# A nanobody against a cyclic nucleotide-binding domain

The target was a cyclic nucleotide-binding domain-containing protein from unclassified Elusimicrobiota, possibly a single domain of it. Its binding site combined strands, loops and helices, mixing hydrophobic surfaces with charged side chains.

Target sequence: MAIKPTLKNLFFDKEFEEKVKFLQNIPIFEGLNKGALGKITGIIYSKKYAADEIIFEEGKVGKALFIVSSGEVAIHKATGENDSKILAKLGPGSFFGEMALLEELPRSATAKTTQETTLFLIYKVKFDWFMERDPRVGLKVIFNLAKVLSARLRETSEFFAKTL

Starting nanobody: QVQLVESGGGSVQPGESLRLSCQASGRDSSFNIWAWYRQAPGKQRELVARISRSGITKYGDSAWGRFTISRDNTRNTVYLQMTSLNVEDTAVYYCNGLGPLRDMPWLIDEYWGRGTQVTVSS

Folding the sequences together gives this model.
């Protein structure tokens, strides 16, 4: 009993520490201490996807934010009945679908894996529940999300200014 | 789903004018940039003109001084007024729209019409 519980505890502690370290580098979690990140792991779902697996489809109502833990996700936009184009490829540390935390909007594109991929998911329902239980951590996350959206809007505006 | 439909193409004689139009339909069809491109047989597609949402324009070398791009944001429509046409203007003309995705606005989507034929011959 002594050795196996010890090895299991060491493995569990290392896995948790690696997850928290990974989350610290995600912009929406900027400035959260280890305790706050530990609480955030409680509302994160981990899901593995095979290559070429659909994560969500264009036109469906978005209900979750996604973070790429490993692998790669391509964002596809339909161009015909059975045709599509790739708008972006997203690797580890990227997140997408974050607007689902703010509103329930139809997805503008399809997200699909290009290889074996692990995603962390935060469902809006779980995020809303978390905000009620820990509004101080929730406020930090929402403020960080606002900063990310502001930066993304700035980048998009600069793109259009240069494309003319 | 966004669709772009060009109209106004046809056959004309050198020196004549044509007005092309292109209307967008569907959700997310309000573009930051409209453009016209053209492709003559055996040639690469080339820019004719671009126009921003605020009306700032840029013209390709072949269109300068003869063509005018304009847009009607309330009708989601872009126009190309072509004057002093010559045989070198014979091509398929394509409208093009650029705008952000609504729920992932850091991603830029590009839309193309199917094209309209313009033929200038005597």
């Amino acid at each position: 009993m002594a050795i196996k519980p010890t090895l299991k505890n060491l493995f569990f502690d290392k896995e948790f520490e690696e997850k928290v370290k990974f989350l610290q580098n995600i912009p929406i979690f900027e400035g959260l201490n280890k305790g706050a990140l530990g609480k955030i792991t409680g509302i994160i779902y981990s899901k593995k996807y095979a290559a070429d697996e659909i994560i969500f489809e264009e036109g469906k109502v978005g209900k979750a934010l996604f973070i790429v833990s490993s692998g790669e996700v391509a964002i596809h936009k339909a161009t015909g009945e059975n045709d599509s184009k790739i708008l972006a490829k997203l690797g580890p540390g990227s997140f997408f679908g974050e607007m689902a935390l703010l509103e329930e909007l139809p997805r503008s594109a399809t997200a699909k894996t290009t290889q074996e991929t692990t995603l962390f998911l935060i469902y809006k329902v779980k995020f809303d529940w978390f905000m009620e239980r820990d509004p101080r951590v929730g406020l930090k996350v929402i403020f960080n999300l606002a900063k990310v959206l502001s930066a993304r809007l700035r980048e998009t505006s600069e793109f259009f200014a240069k494309t003319l | 789903q966004v669709q772009l439909v060009e109209s106004g193409g046809g056959s004309v004689q050198p020196g004549e004018s044509l007005r092309l139009s292109c209307q967008a339909s569907g959700r997310d069809s309000s573009f930051n940039i409209w453009a016209w491109y053209r492709q003559a047989p055996g040639k690469q597609r080339e820019l004719v003109a671009r126009i921003s949402r605020s009306g700032i324009t840029k013209y390709g070398d072949s269109a300068w001084g003869r063509f005018t791009i304009s847009r009607d944001n309330t009708r989601n429509t872009v126009y190309l007024q072509m004057t002093s046409l010559n045989v070198e203007d014979t091509a398929v003309y394509y409208c093009n729209g650029l705008g952000p995705l609504r729920d992932m606005p850091w991603l830029i989507d590009e839309y193309w019409g199917r094209g309209t034929q313009v033929t200038v011959s005597s």

Residues are numbered sequentially along each chain, not by an antibody scheme. Initially, the binder's CDR3 reached the target's strands around Ile75, its loop at Arg107 and Ser108, and its C-terminal helix. CDR1 and CDR2 met the target's tail, from Phe160 to Leu164. All structures and effects on binding described here came from computation rather than experiment.

## 1. S52Y+W106K

This candidate was predicted to bind far worse than the starting nanobody, and could not be placed reliably. Binder Ser52 had touched target Leu164, while Trp106 had lain against target Phe96, Glu98 and Arg152. Replacing an aromatic ring with a positive charge beside arginine may have been costly, although neither change was tested alone.

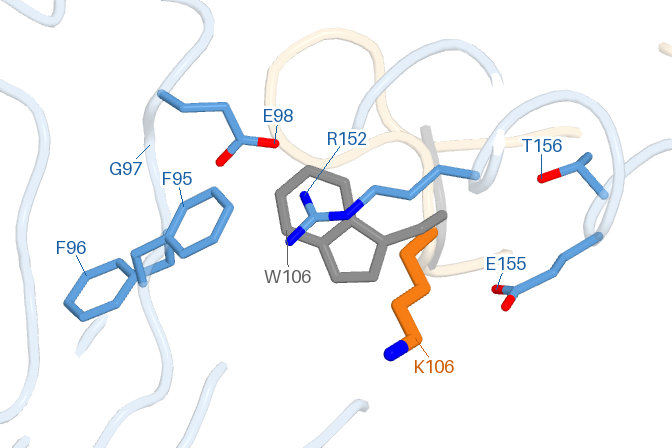
W106K is shown near target Phe96, Glu98 and Arg152, with the old side chain gray, the new one orange and target residues blue. In every panel, a dashed line is a polar contact in that particular model; the description keeps to bonds found in a majority of the models.

## 2. N32M+I33G+L98I

These changes were computed to be strongly unfavorable, leaving the binding geometry uncertain. Binder Asn32 and Ile33 had both contacted target Phe160, which binder Leu98 only grazed. Glycine would remove the side chain that also covered target Thr163 and Leu164, a plausible source of the loss.

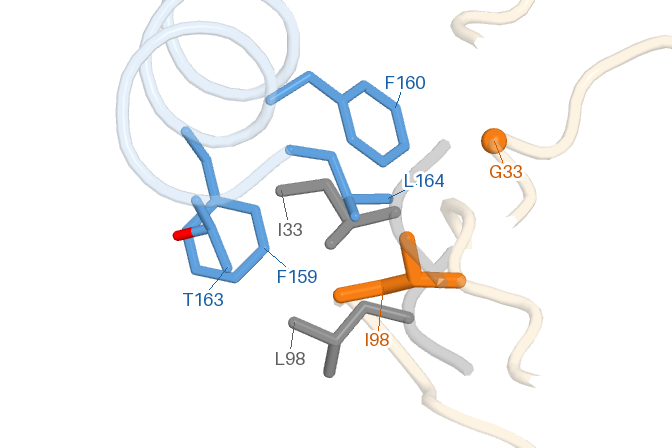
L98I and I33G appear beside target Phe160, Thr163 and Leu164.

## 3. S52Y+D109E+E110I

Much worse binding was predicted, with no dependable structure. Binder Asp109 had formed a salt bridge with target Lys85, which also hydrogen-bonded to the backbone of binder Glu110. Disturbing this acidic pair, or crowding target Leu164 with tyrosine, might have been responsible.

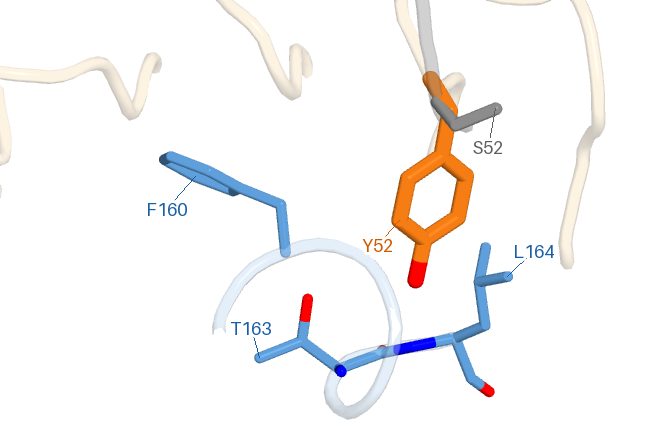
S52Y is drawn with target Phe160, Thr163 and Leu164.

## 4. I56V+D103L+D109V

The combination was predicted to be severely damaging and gave no trustworthy pose. Binder Asp103 had hydrogen-bonded to the backbone and side chain of target Ser108, which a leucine side chain cannot do. The valines also removed the charge paired with target Lys85 and shortened a side chain touching target Leu164.

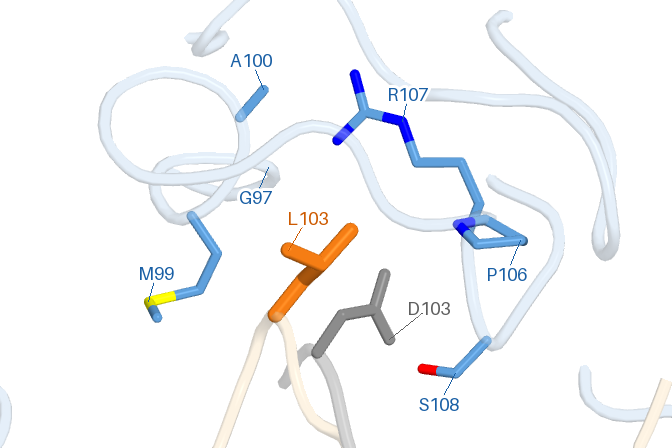
D103L is shown at the target loop containing Pro106, Arg107 and Ser108.

## 5. P105F+D109S

This candidate was predicted to bind better and became the parent sequence. Binder Phe105 kept proline's backbone hydrogen bond to target Thr156 and added packing against target Leu149, Arg152 and Leu153. Binder Arg27, Asp28 and Arg102 also gained contacts along the target's Ser108 loop.

Meanwhile, binder positions 109 and 110 lost their salt bridge and backbone hydrogen bond to target Lys85. Burying an aromatic ring against the helix probably outweighed those losses.

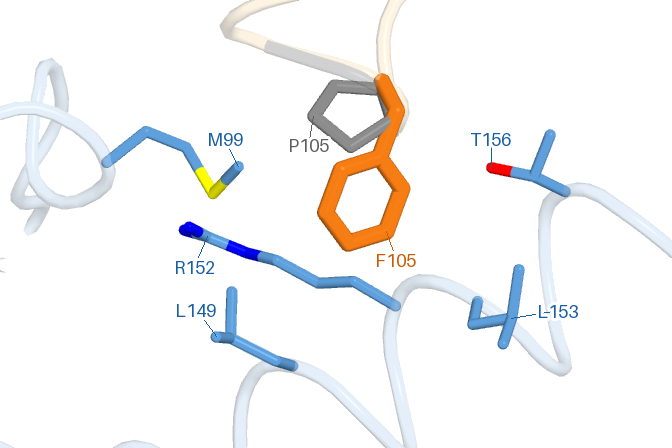
P105F appears with target Leu149, Arg152, Leu153 and Thr156.

## 6. I33L+S52D+L107I

Together these changes were predicted to be advantageous, and all were carried forward. Binder Leu33 reached target Leu164, which isoleucine in the parent sequence had not, while binder Asp52 stayed against that residue. Binder Ile107 retained target Ile75, Leu87 and Ala88. Binder Leu101 and Met104 gained target Ala109 and Phe96 respectively, suggesting a closer fit of CDR3.

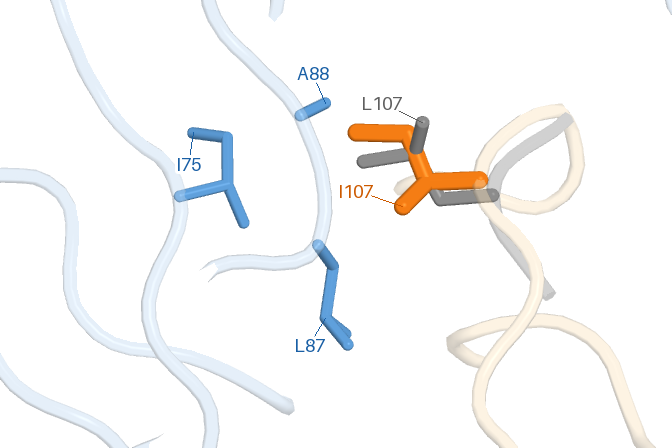
L107I is drawn against target Ile75, Leu87 and Ala88.

## 7. N32W+G99Q

The pair was computed to be favorable and joined the parent sequence. Binder Trp32 contacted target Phe160, as asparagine had, whereas binder Gln99 remained as peripheral as glycine. Binder Lys58 gained packing against target Leu164. Tryptophan's broad face may have suited the phenylalanine better, but its contribution was not isolated.

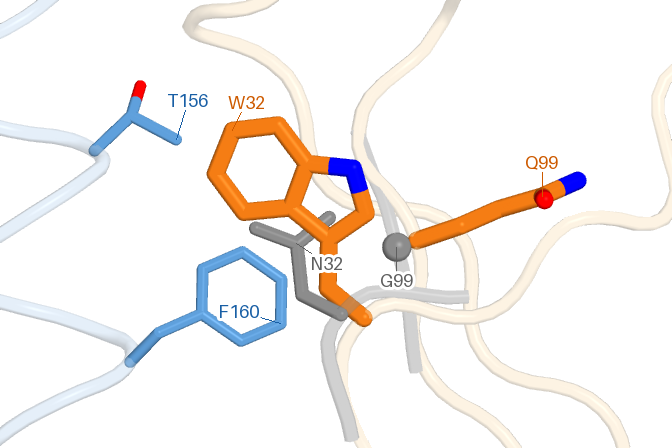
N32W and G99Q are shown near target Thr156 and Phe160.

## 8. K58I+I108V

This candidate was predicted to bind worse and was set aside. Binder Ile58 still touched target Leu164 but lost lysine's hydrogen bond to its backbone. Binder Val108 kept target Phe159 and Phe160, though with less hydrophobic surface to offer. Either difference could have mattered.

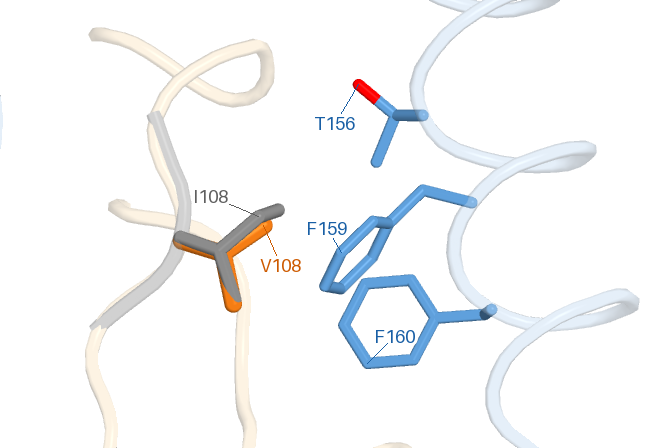
I108V appears beside target Thr156, Phe159 and Phe160.

## 9. K58N+L101I

These changes were predicted to be tolerated, with binding about the same, and were not adopted. Binder Asn58 preserved the hydrogen bond to target Leu164, suggesting that a donor mattered more than charge. Binder Ile101 kept target Leu87 and Ser108 while exchanging Ala109 for Lys77.

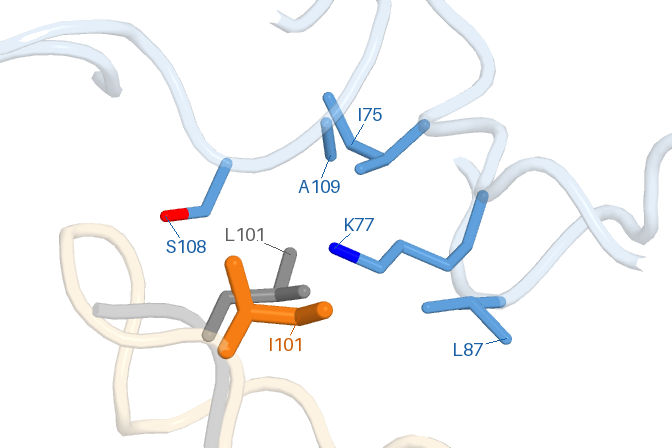
L101I is drawn among target Lys77, Leu87, Ser108 and Ala109.

## 10. D52E+L101Q+Y111H

The candidate was predicted to bind far worse than the parent sequence. Binder Gln101 formed hydrogen bonds to target Lys77 and Ser108 but lost leucine's contact with target Ala109. Binder Glu52 and His111 largely withdrew from target Leu164 and Lys77 respectively, and binder Glu110 lost a salt bridge to target Lys85. The new polar bonds apparently could not compensate.

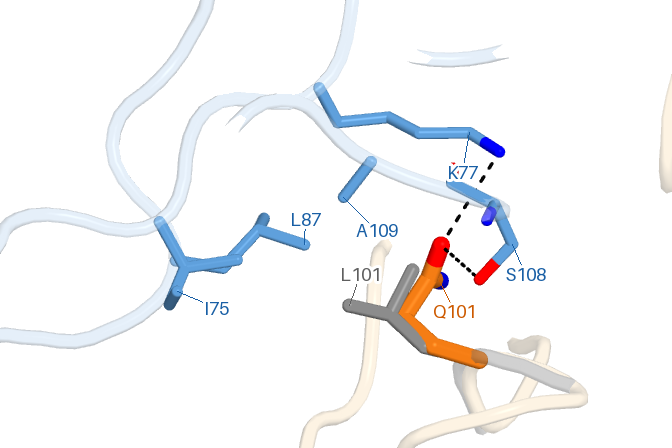
L101Q is shown with target Lys77, Leu87 and Ser108.

## 11. W32Q+L33I+E110S

This set was computed to be unfavorable. Binder Gln32 and Ile33 kept their predecessors' partners around target Phe160, but binder Ser110 could not maintain the salt bridge to target Lys85. The missing charge, perhaps with the loss of tryptophan's ring, offered the likeliest explanation.

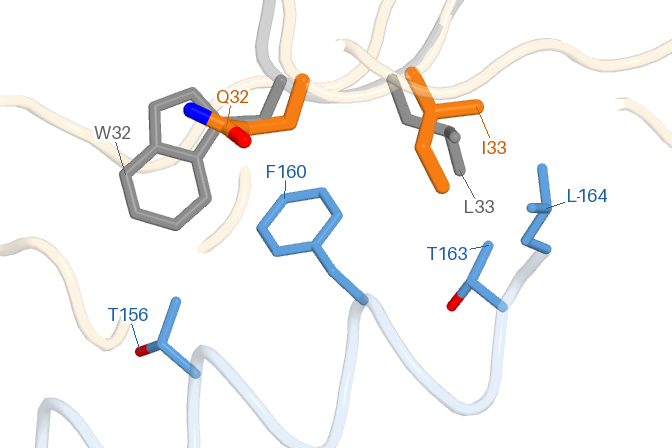
L33I and W32Q appear near target Phe160, Thr163 and Leu164.

## 12. I108L+E110A

The two changes were predicted to be highly damaging. Binder Ala110 gave up the salt bridge to target Lys85 and found no stable partner. Binder Leu108 still met target Phe159 and Phe160, yet binder Leu33 and Arg50 lost some packing on the target's tail, hinting that altered branching had shifted the fit.

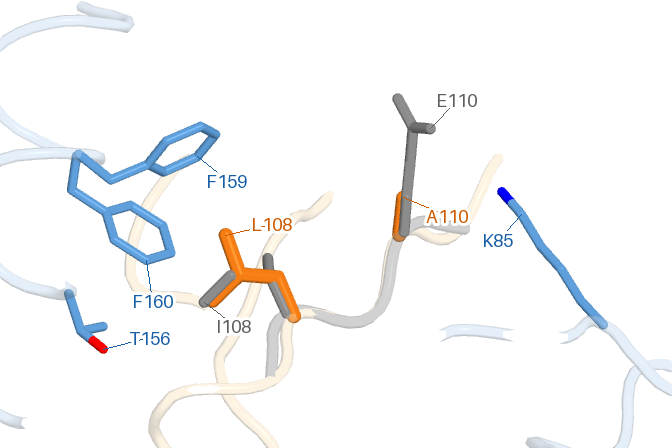
I108L and E110A are drawn with target Lys85, Phe159 and Phe160.

## 13. D103N+I107F

Predicted binding was much worse. Binder Asn103 still hydrogen-bonded to target Ser108 but lacked aspartate's salt bridge to target Arg107. Binder Phe107 retained isoleucine's partners, while binder Leu101 and Arg102 lost contacts with the target loop. Neutralizing the acid or adding bulk against the strands may have loosened this region.

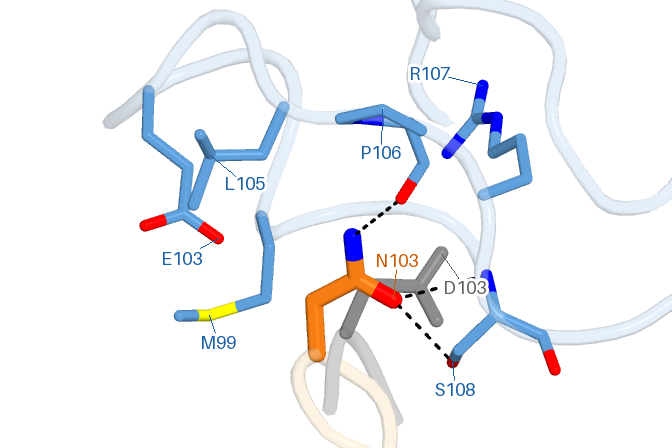
D103N is shown beside target Met99, Pro106, Arg107 and Ser108.

## 14. L33F+L98W

This candidate was predicted to bind worse. Binder Trp98 reached target Phe159 as well as Phe160, but binder Phe33 lost target Thr163. Binder Arg50, Ile56 and Lys58 all lost packing on the target's tail, suggesting that the larger rings had displaced it from CDR2.

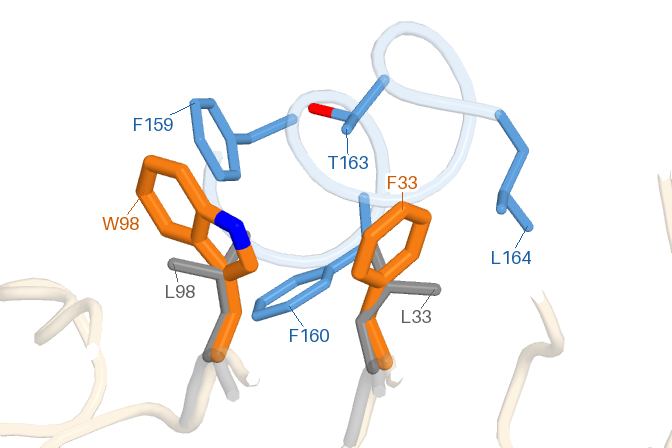
L33F and L98W appear with target Phe159, Phe160, Thr163 and Leu164.

## 15. R50N+P100T

A strongly unfavorable effect was computed. Binder Asn50 kept target Leu164 but lost arginine's packing and hydrogen bond at target Thr163, presumably for lack of reach. Binder Thr100 kept target Phe160 but lost Thr156, and removing proline may also have made CDR3 less rigid.

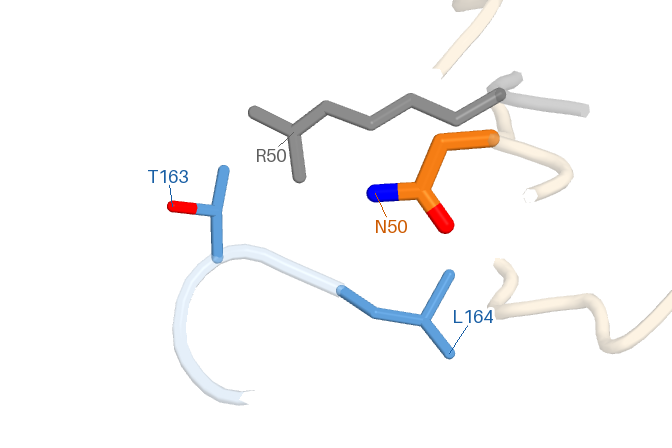
R50N is drawn beside target Thr163 and Leu164.

## 16. D28W+L98G

The pair was predicted to be very damaging. Binder Trp28 packed against target Pro106, where aspartate had only brushed nearby Ser108. Binder Gly98, however, scarcely reached target Phe160, and losing leucine's support there may have outweighed the new contact.

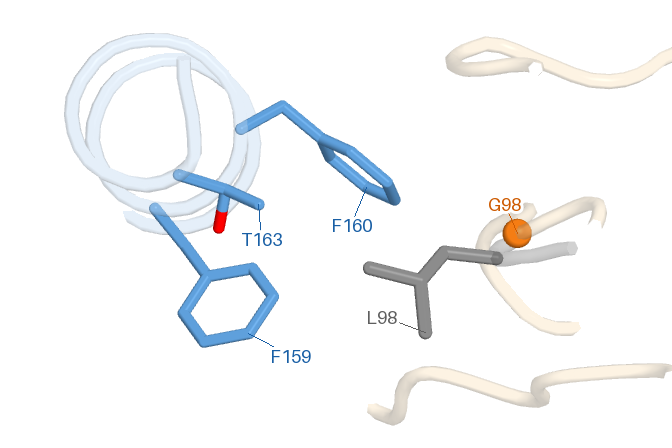
L98G is shown near target Phe159, Phe160 and Thr163.

## 17. L98F+P100E+D103R

Far worse binding was predicted, and no reliable complex emerged. Binder Asp103 had paired with target Arg107, so arginine would bring like charges together. The other changes would add bulk and charge where binder Leu98 and Pro100 had rested on target Phe160.

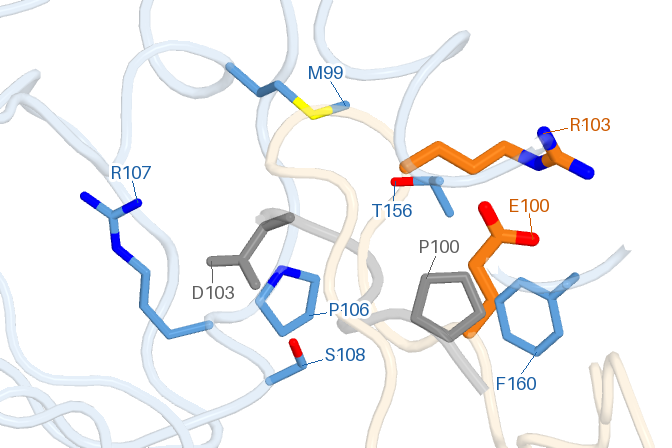
D103R and P100E, laid onto the parent sequence's pose, appear with target Arg107, Ser108, Thr156 and Phe160.

## The resulting design and the target's preferences

The best design was candidate 7, carrying N32W+I33L+S52D+G99Q+P105F+L107I+D109S. It was predicted to bind far better than the starting nanobody, with a confidently modelled interface.

Final sequence: QVQLVESGGGSVQPGESLRLSCQASGRDSSFWLWAWYRQAPGKQRELVARIDRSGITKYGDSAWGRFTISRDNTRNTVYLQMTSLNVEDTAVYYCNGLQPLRDMFWIISEYWGRGTQVTVSS

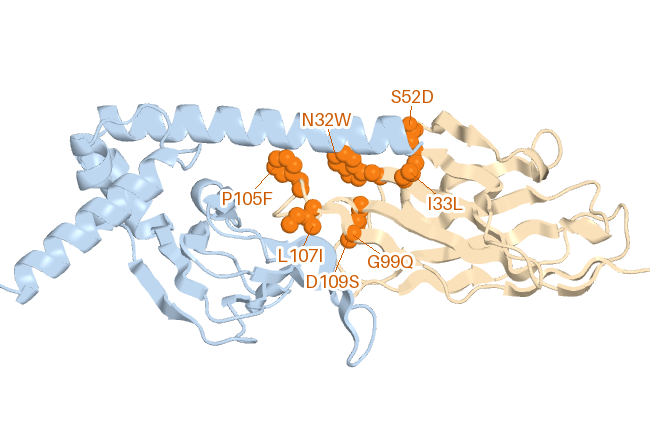
The final complex is shown with the target pale blue, the binder pale orange and side chains that differ from the start as orange spheres.

Because changes came in groups, preferences at single positions remain inferences. The predictions favored a largely hydrophobic CDR3, with binder Phe105 and Ile108 against the C-terminal helix, Trp106 between helix and strand, and Leu101, Met104 and Ile107 on the strands. Target Phe160 was best surrounded by binder Trp32, Leu33, Leu98 and Pro100.

Around this core, the predictions favored acids at binder positions 103 and 110, facing target Arg107 and Lys85, and hydrogen-bond donors at binder positions 50 (a long arginine) and 58 for the target's terminal backbone. They disfavored candidates that removed either acid, put glycine or large rings at binder positions 33 and 98, or replaced binder Trp106 with lysine.